# Binder design against a Paenibacillaceae GAF domain-containing protein

Target sequence: MTEDLSLIADVMDRLRAATGVKDIACHRIADGKLIPLLKTETDRLGMERWKQVHADNPVYIRNDSLLTALLERPEVVRLDDVANDPRSQEEFFLFGIDSLMIAPVRRGDEVEGLLIAASIGELHTFTDEEAAAAEELAALLGDR

Starting binder: SAMSPTQRIARKLRRKYRLKLGLDYVDVVRFLKKNKGKFSKEEQEAIDYLIELVKRVYGPEEMQ

Here is the predicted structure of the unmutated complex.
Amino acid sequence: MTEDLSLIADVMDRLRAATGVKDIACHRIADGKLIPLLKTETDRLGMERWKQVHADNPVYIRNDSLLTALLERPEVVRLDDVANDPRSQEEFFLFGIDSLMIAPVRRGDEVEGLLIAASIGELHTFTDEEAAAAEELAALLGDR
Amino acid sequence: SAMSPTQRIARKLRRKYRLKLGLDYVDVVRFLKKNKGKFSKEEQEAIDYLIELVKRVYGPEEMQ
């Protein structure tokens, strides 16, 4: 996964534009858990508070069946209605997410990060075109 | 894991009042907190859940 924060921010802005979803985040995967890198500043939740909430409520891959499956078979995952999707995880409810799209950032067969679009306060239906855009944008952050 | 009945009610209340009031999430929950007594018992439990989420994510000062 790239360490270039300017590239990550550019990719996140492009995903925001492609989807119309304002809450975009990027995580690195390290030590079996999600590490928050960047998020858009679109509500009262600033980046420092967001990182603190993740530090206080760590997301471990082994405890997250959705992420475990995503790491095994990397693909863009879409949850258009988090509340009614059996794959939903506690952190989606903690942050008040209504709809969610997760694009894996890959290095070969390994997933090293996640590019995430989160609709908070309203539902969003992620189109095939939006999922394809997320896949392409995540590839810019990864390898090959 | 499936969303609990309380979580479902909480989501419906937040979304309803976001649309009705045109406010951000924290301000919607402040409205619900101020008016909690006007809601059903089940809805009051959902409002308490939302208050706790705001405190955990945005900080306890946001619910003063």
């Amino acid at each position: 996964m790239t360490e270039d924060l300017s590239l990550i921010a550019d990719v996140m802005d492009r995903l925001r534009a492609a989807t119309g979803v304002k809450d975009i985040a990027c995580h690195r995967i390290a030590d079996g858990k999600l590490i928050p890198l960047l998020k858009t500043e679109t509500d009262r939740l600033g980046m420092e508070r967001w990182k603190q909430v993740h530090a206080d409520n760590p997301v471990y891959i082994r405890n997250d069946s959705l992420l475990t499956a995503l790491l095994e078979r990397p693909e863009v995952v879409r949850l258009d209605d988090v509340a009614n999707d059996p794959r939903s995880q506690e952190e989606f409810f903690l942050f008040g997410i209504d709809s969610l799209m997760i694009a894996p950032v890959r290095r070969g067969d390994e997933v090293e990060g996640l590019l995430i679009a989160a609709s908070i306060g309203e539902l969003h239906t992620f189109t095939d075109e939006e999922a394809a855009a997320a896949e392409e944008l995540a590839a810019l952050l990864g390898d090959r | 894991s499936a969303m609990s009945p309380t979580q479902r009610i909480a989501r419906k209340l937040r979304r309803k009042y976001r649309l009705k009031l045109g406010l951000d999430y924290v301000d919607v929950v402040r409205f619900l907190k101020k008016n909690k007594g006007k809601f059903s018992k089940e809805e009051q439990e959902a409002i308490d859940y939302l208050i706790e989420l705001v405190k955990r994510v945005y900080g306890p000062e946001e619910m003063q």

All structures and binding effects described here come from prediction rather than measurement.

## 1. Met3→Leu

Swapping Met3→Leu in the binder's N-terminal loop left predicted affinity about the same. Methionine had packed against target Ala83 and Phe93. The shorter leucine kept only Phe93, and binder Arg11 also lost touch with Ala83, at no evident cost. The starting design remained the template.

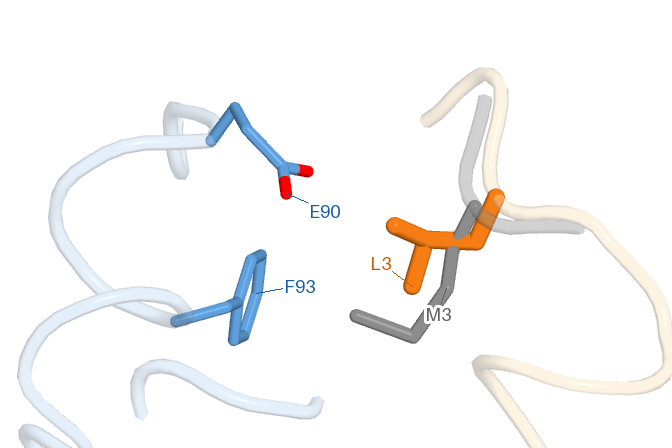
Met3→Leu near target Glu90 and Phe93, with the old binder laid onto the new pose, the old side chain gray, the new one orange and target residues blue. In every panel, a dashed line is a polar contact in that particular model; a bond that most other predictions lack is treated as absent in the text.

## 2. Arg15→Asp

The calculation was indifferent to Arg15→Asp in the binder's first helix. Aspartate gave up packing on target Leu123 and placed a negative charge near target Asp98, while binder Arg14 stopped packing on target Gly96. The contacts did not explain why this was tolerated, and the swap was dropped.

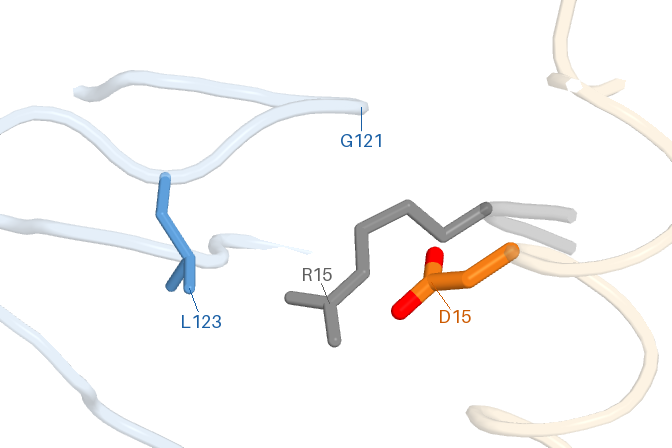
Arg15→Asp beside target Gly121 and Leu123.

## 3. Arg15→Phe

Arg15→Phe raised predicted affinity and became part of the template. The ring kept the contact with target Leu123 and added packing on Asp98. Elsewhere, binder Gln7 reached target Phe93, while binder Arg14 lost its hold on target Gly96. Broader packing may have helped in this setting, though the neighboring changes could also have contributed.

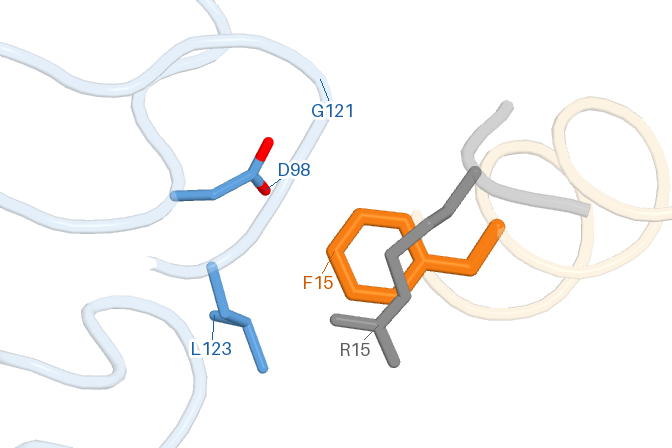
Arg15→Phe with target Asp98, Gly121 and Leu123.

## 4. Val26→Met

In the binder's second helix, Val26→Met was strongly disfavored by the calculation and was discarded. Valine had packed against target Arg44, whereas the mutant could not be placed reliably on the target. A longer side chain may have crowded that arginine.

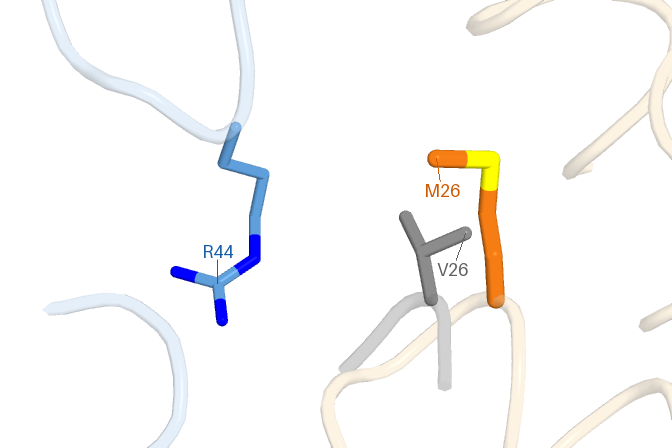
Val26→Met next to target Arg44.

## 5. Asp27→Trp

Predicted affinity fell sharply with Asp27→Trp, one position further along the helix. Aspartate had formed a salt bridge with target Arg44, which a bulky, neutral ring cannot reproduce. With no dependable pose for the mutant, lost charge and added bulk could not be told apart as causes. Asp27 stayed.

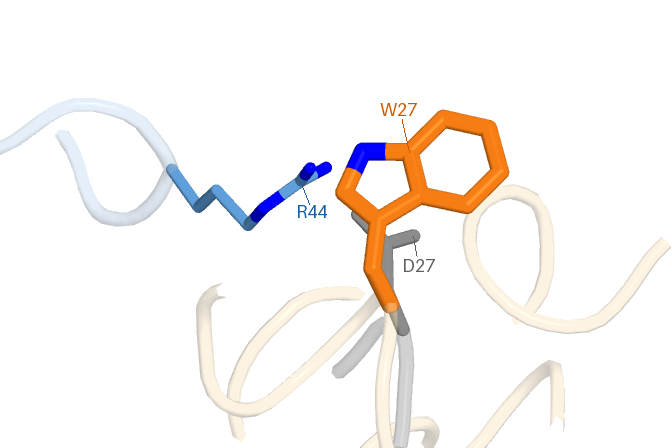
Asp27→Trp next to target Arg44.

## 6. Lys55→Arg

The Lys55→Arg mutant, altered in the binder's third helix, scored level with the template and was not kept. Lysine had only grazed target Arg49, and arginine found no consistent partner. The swap preserved the charge at a position that appeared to contribute little.

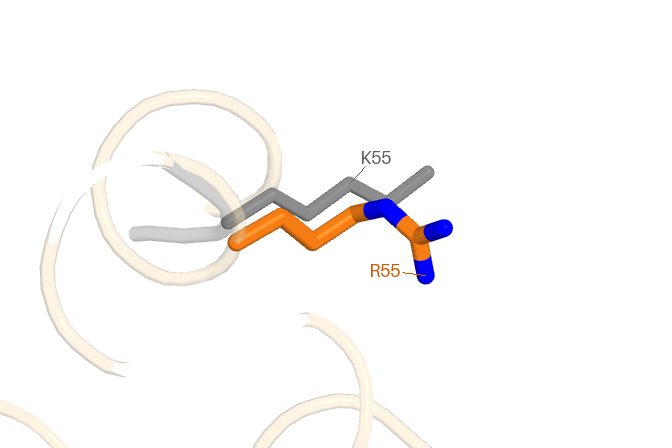
Lys55→Arg, with no target residue close enough to be drawn.

## 7. Val57→Tyr

Val57→Tyr, also in the third helix, was computed to be highly unfavorable. Valine had nestled against target Leu45, Leu94 and Phe95, with its backbone hydrogen-bonded to Arg49. The mutant's binding mode was uncertain, but tyrosine was plausibly too large for this hydrophobic patch. The template kept valine.

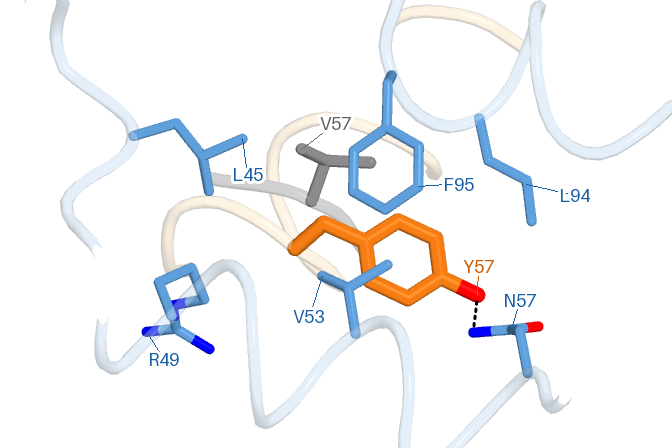
Val57→Tyr among target Leu45, Arg49, Val53, Asn57, Leu94 and Phe95.

## 8. Tyr25→Arg

The calculation favored Tyr25→Arg, in the loop between the binder's first two helices. Tyrosine had rested on target Gly96. Arginine instead formed salt bridges with target Asp23 and Asp43 and packed on Asp43 and Ile120. Matching this acidic spot with a long, positive side chain probably outweighed the loss of binder Phe15's contact with target Leu123. This mutant became the template.

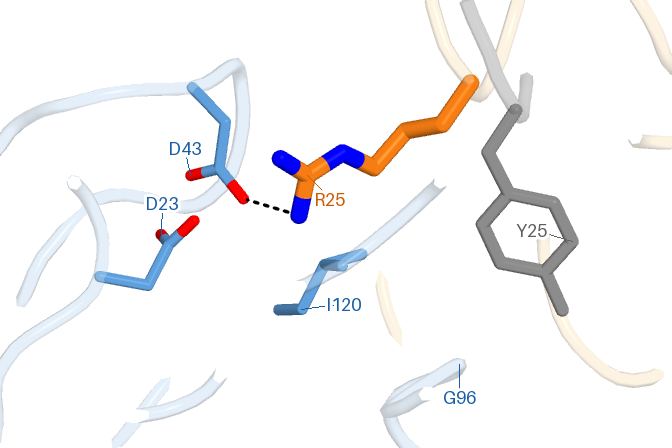
Tyr25→Arg with target Asp23, Asp43, Gly96 and Ile120.

## 9. Gln7→Met

With Gln7→Met in the first helix, the mutant scored far below the template and was set aside. Glutamine had hydrogen-bonded to target Glu90, a role methionine cannot fill. That bond may have mattered in this particular pose, but the mutant gave no trustworthy complex in which to check.

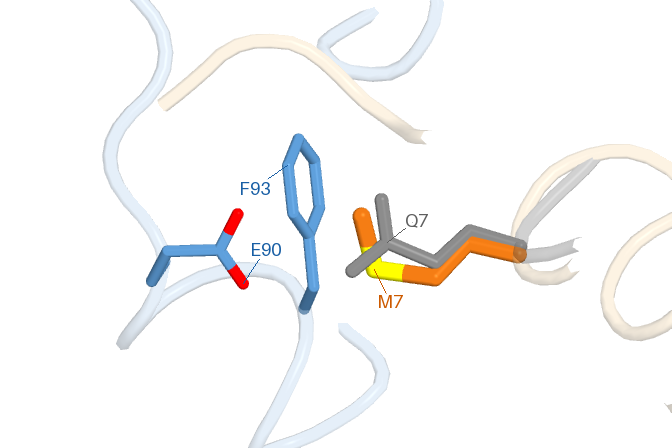
Gln7→Met near target Glu90 and Phe93, with the mutant laid onto the earlier design's pose.

## 10. Arg11→Gln

Arg11→Gln, a turn further along the same helix, greatly increased predicted affinity and was carried forward. Arginine had formed salt bridges with target Asp81 and Asp98. Glutamine gave these up, retained packing on Ala83 and hydrogen-bonded to the backbone of Ile97.

The pose also shifted. Binder Ser1 exchanged backbone hydrogen bonds with target Pro86 and Ser88 for bonds with Asn63, Gln89 and Glu90, and binder Met3 lost its backbone bond to target Ala83. The smaller, neutral side chain may have let the binder settle into a better overall fit, worth more than the salt bridges.

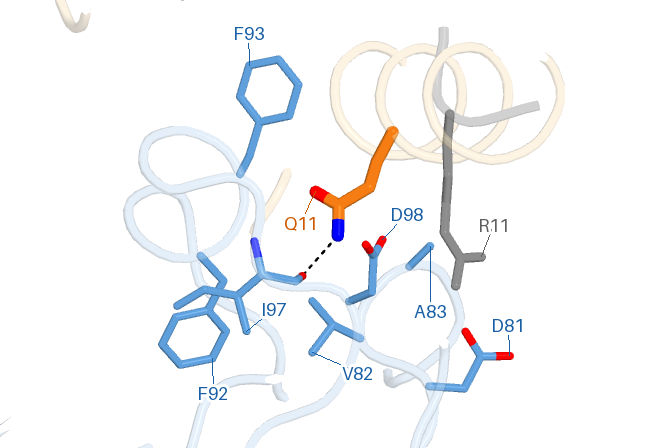
Arg11→Gln with target Asp81, Ala83, Phe93, Ile97 and Asp98.

## 11. Asp24→Tyr

Predicted affinity was lower for the loop swap Asp24→Tyr, so aspartate was retained. It had formed a salt bridge with target Arg44 while lying close to the like-charged Asp43. Tyrosine packed on both, but binder Val26 and Glu62 lost their own contacts with Arg44. Disturbing the group around that arginine apparently cost more than relieving the repulsion gained.

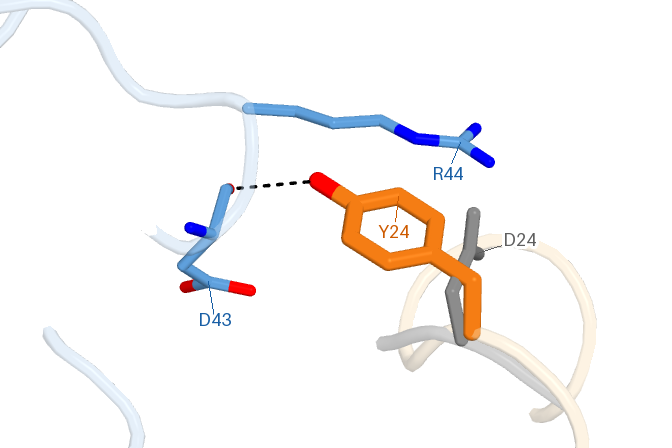
Asp24→Tyr beside target Asp43 and Arg44.

## 12. Gln7→Met

On the current template, Gln7→Met made no appreciable difference to predicted affinity and was not adopted. Glutamine now packed on target Phe93 without the Glu90 hydrogen bond, and methionine packed on both residues. The contrast with mutant 9 suggested that the swap's cost depended on the pose, since here there was no bond to lose.

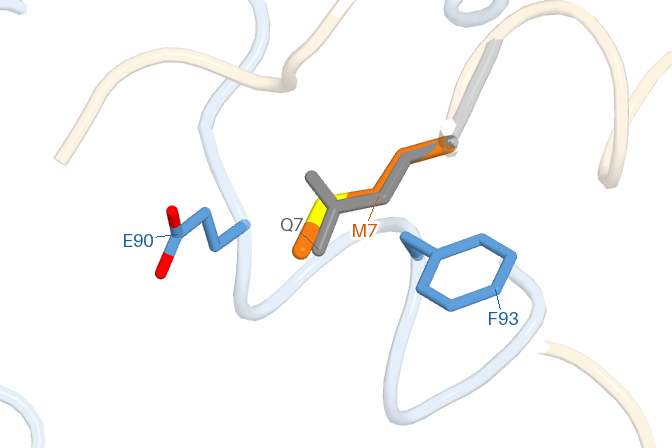
Gln7→Met against target Glu90 and Phe93.

## 13. Phe15→Arg

Restoring the original residue with Phe15→Arg was computed to be neutral. Both side chains packed on target Asp98, Gly121, Glu122 and Leu123, and arginine added salt bridges with Asp81 and Asp98. Binder Met3, Gln11 and Arg25 also gained contacts, to target Val82, Gly96 and Asp23 respectively. Phenylalanine's earlier edge had gone, perhaps because arginine now covered the same surface, but Phe15 stayed in the template.

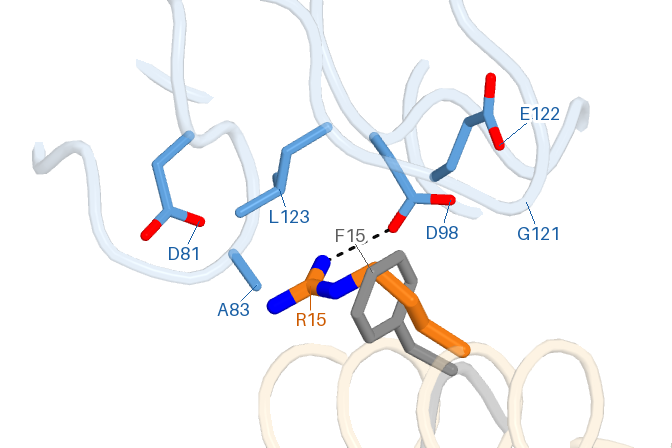
Phe15→Arg with target Asp81, Asp98, Gly121, Glu122 and Leu123.

## 14. Ala2→Lys

Near the binder's N-terminus, Ala2→Lys was neither favored nor disfavored by the calculation. Alanine had brushed target Ser88, Gln89 and Glu90. Lysine extended this faint contact to Ser65 and Pro86 without forming a salt bridge, and binder Met3 slipped off target Phe92. The template was unchanged.

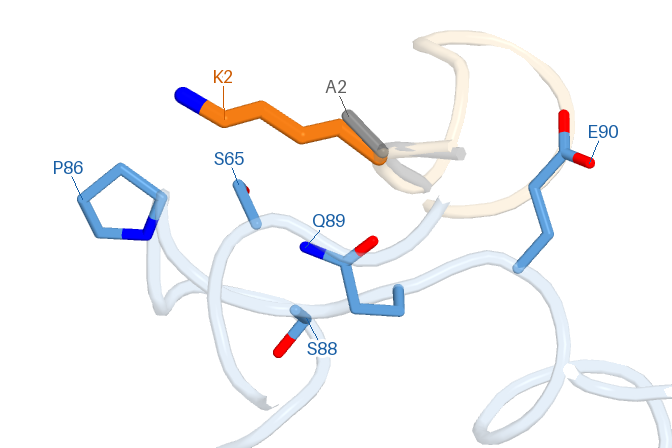
Ala2→Lys near target Ser65, Pro86, Ser88, Gln89 and Glu90.

## 15. Leu53→Val

The Leu53→Val mutant, changed in the binder's third helix, scored above the template and replaced it. Both residues packed on target Phe93 and Leu94, so the visible differences lay elsewhere. Binder Gln11 reached Phe93, binder Arg25 hydrogen-bonded to the backbone of target Phe95, and binder Asp24 was no longer close to target Asp43. A smaller hydrophobic residue may have allowed snugger seating across the interface.

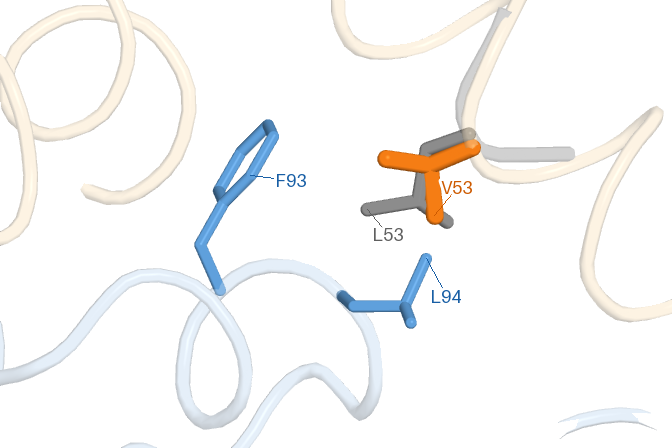
Leu53→Val against target Phe93 and Leu94.

## 16. Ala2→Thr

Ala2→Thr left predicted affinity essentially where it was, and alanine stayed. Like lysine, threonine only skimmed target Ser65, Pro86 and the Ser88–Glu90 stretch, and binder Met3 again lost target Phe92. Position 2 seemed too loosely engaged for its side chain to matter much.

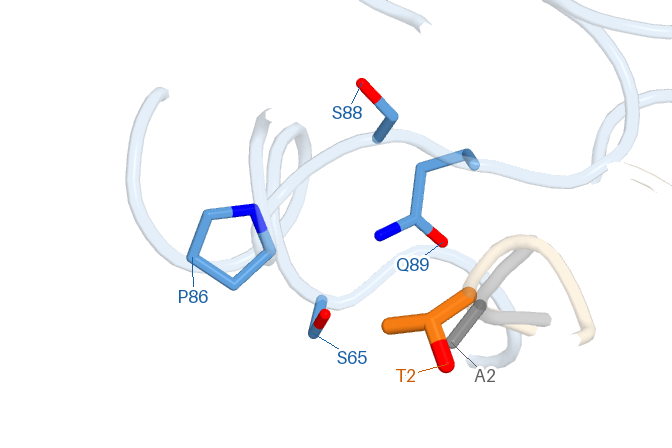
Ala2→Thr near target Ser65, Pro86, Ser88 and Gln89.

## 17. Leu19→Gln

Leu19→Gln in the first helix scored on a par with the template and was passed over. Leucine had hardly reached target Gly121, whereas glutamine hydrogen-bonded to its backbone. Such a bond at an interface edge competes with water, which may explain the lack of benefit.

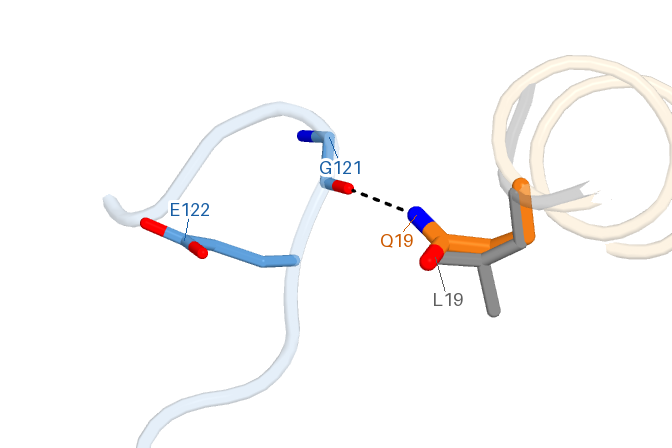
Leu19→Gln beside target Gly121 and Glu122.

## 18. Tyr49→Leu

The calculation showed no preference between the template and Tyr49→Leu in the third helix. Leucine packed on target Phe93 as tyrosine had, and binder Val57 regained a backbone hydrogen bond to target Arg49. Nonpolar contact seemed sufficient without an aromatic ring, though the template kept tyrosine.

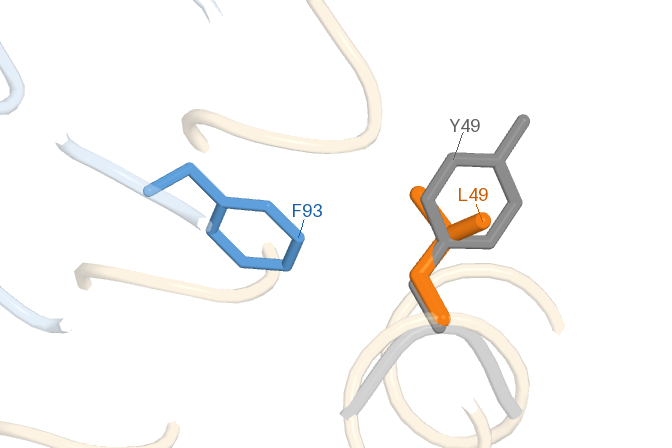
Tyr49→Leu against target Phe93.

## 19. Arg56→Ile

Predicted affinity held steady with Arg56→Ile in the same helix, and the swap was not taken up. Isoleucine preserved packing on target Leu94 but lost arginine's hydrogen bond to target Asn57, suggesting that this bond was dispensable.

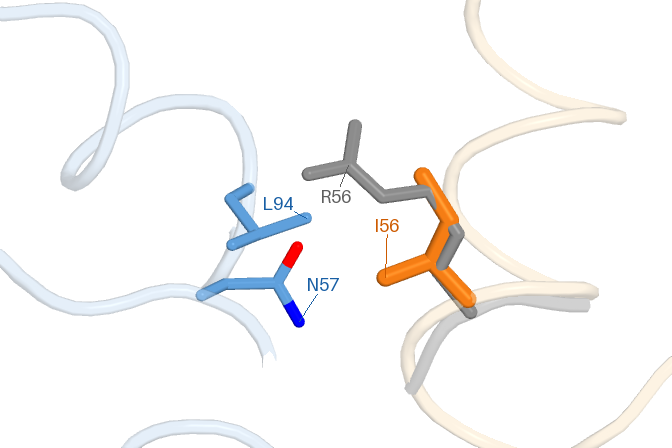
Arg56→Ile near target Asn57 and Leu94.

## The resulting design

The best design combined Arg11→Gln, Arg15→Phe, Tyr25→Arg and Leu53→Val. Its predicted affinity was far higher than that of the starting binder, and its interface was modelled with confidence.

Final binder: SAMSPTQRIAQKLRFKYRLKLGLDRVDVVRFLKKNKGKFSKEEQEAIDYLIEVVKRVYGPEEMQ

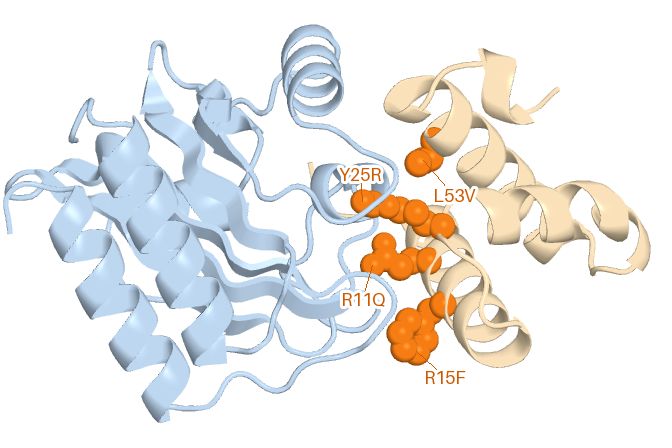
The whole final complex, with the target pale blue, the binder pale orange and the side chains that differ from the start shown as orange spheres.

## What this target wants

The predictions favored compact hydrophobic residues against the target's Leu45, Phe93 and Leu94. Valine suited binder positions 53 and 57, while Met3, Gln7, Ala10, Gln11, Tyr49 and Leu50 also covered Phe93. Leucine served equally well at 3 and 49.

Around target Arg44, they favored keeping the binder's acidic Asp24 and Asp27 and small Val26, with Glu62 supplying another salt bridge. Beside this group, arginine at binder position 25 complemented target Asp43.

In the first helix, neutral glutamine at 11, bonded to the backbone of target Ile97, was strongly preferred to arginine. Position 15 accepted phenylalanine or arginine against target Asp98 and Gly121–Leu123 once the pose had shifted. Swaps at binder positions 2, 19, 55 and 56 made little difference.

The calculations argued against bulkier replacements at 24, 26, 27 and 57, and for caution at 7 whenever it hydrogen-bonded to target Glu90. Extra salt bridges or hydrogen bonds did not by themselves raise predicted affinity, so each swap is best judged in the pose of the current template.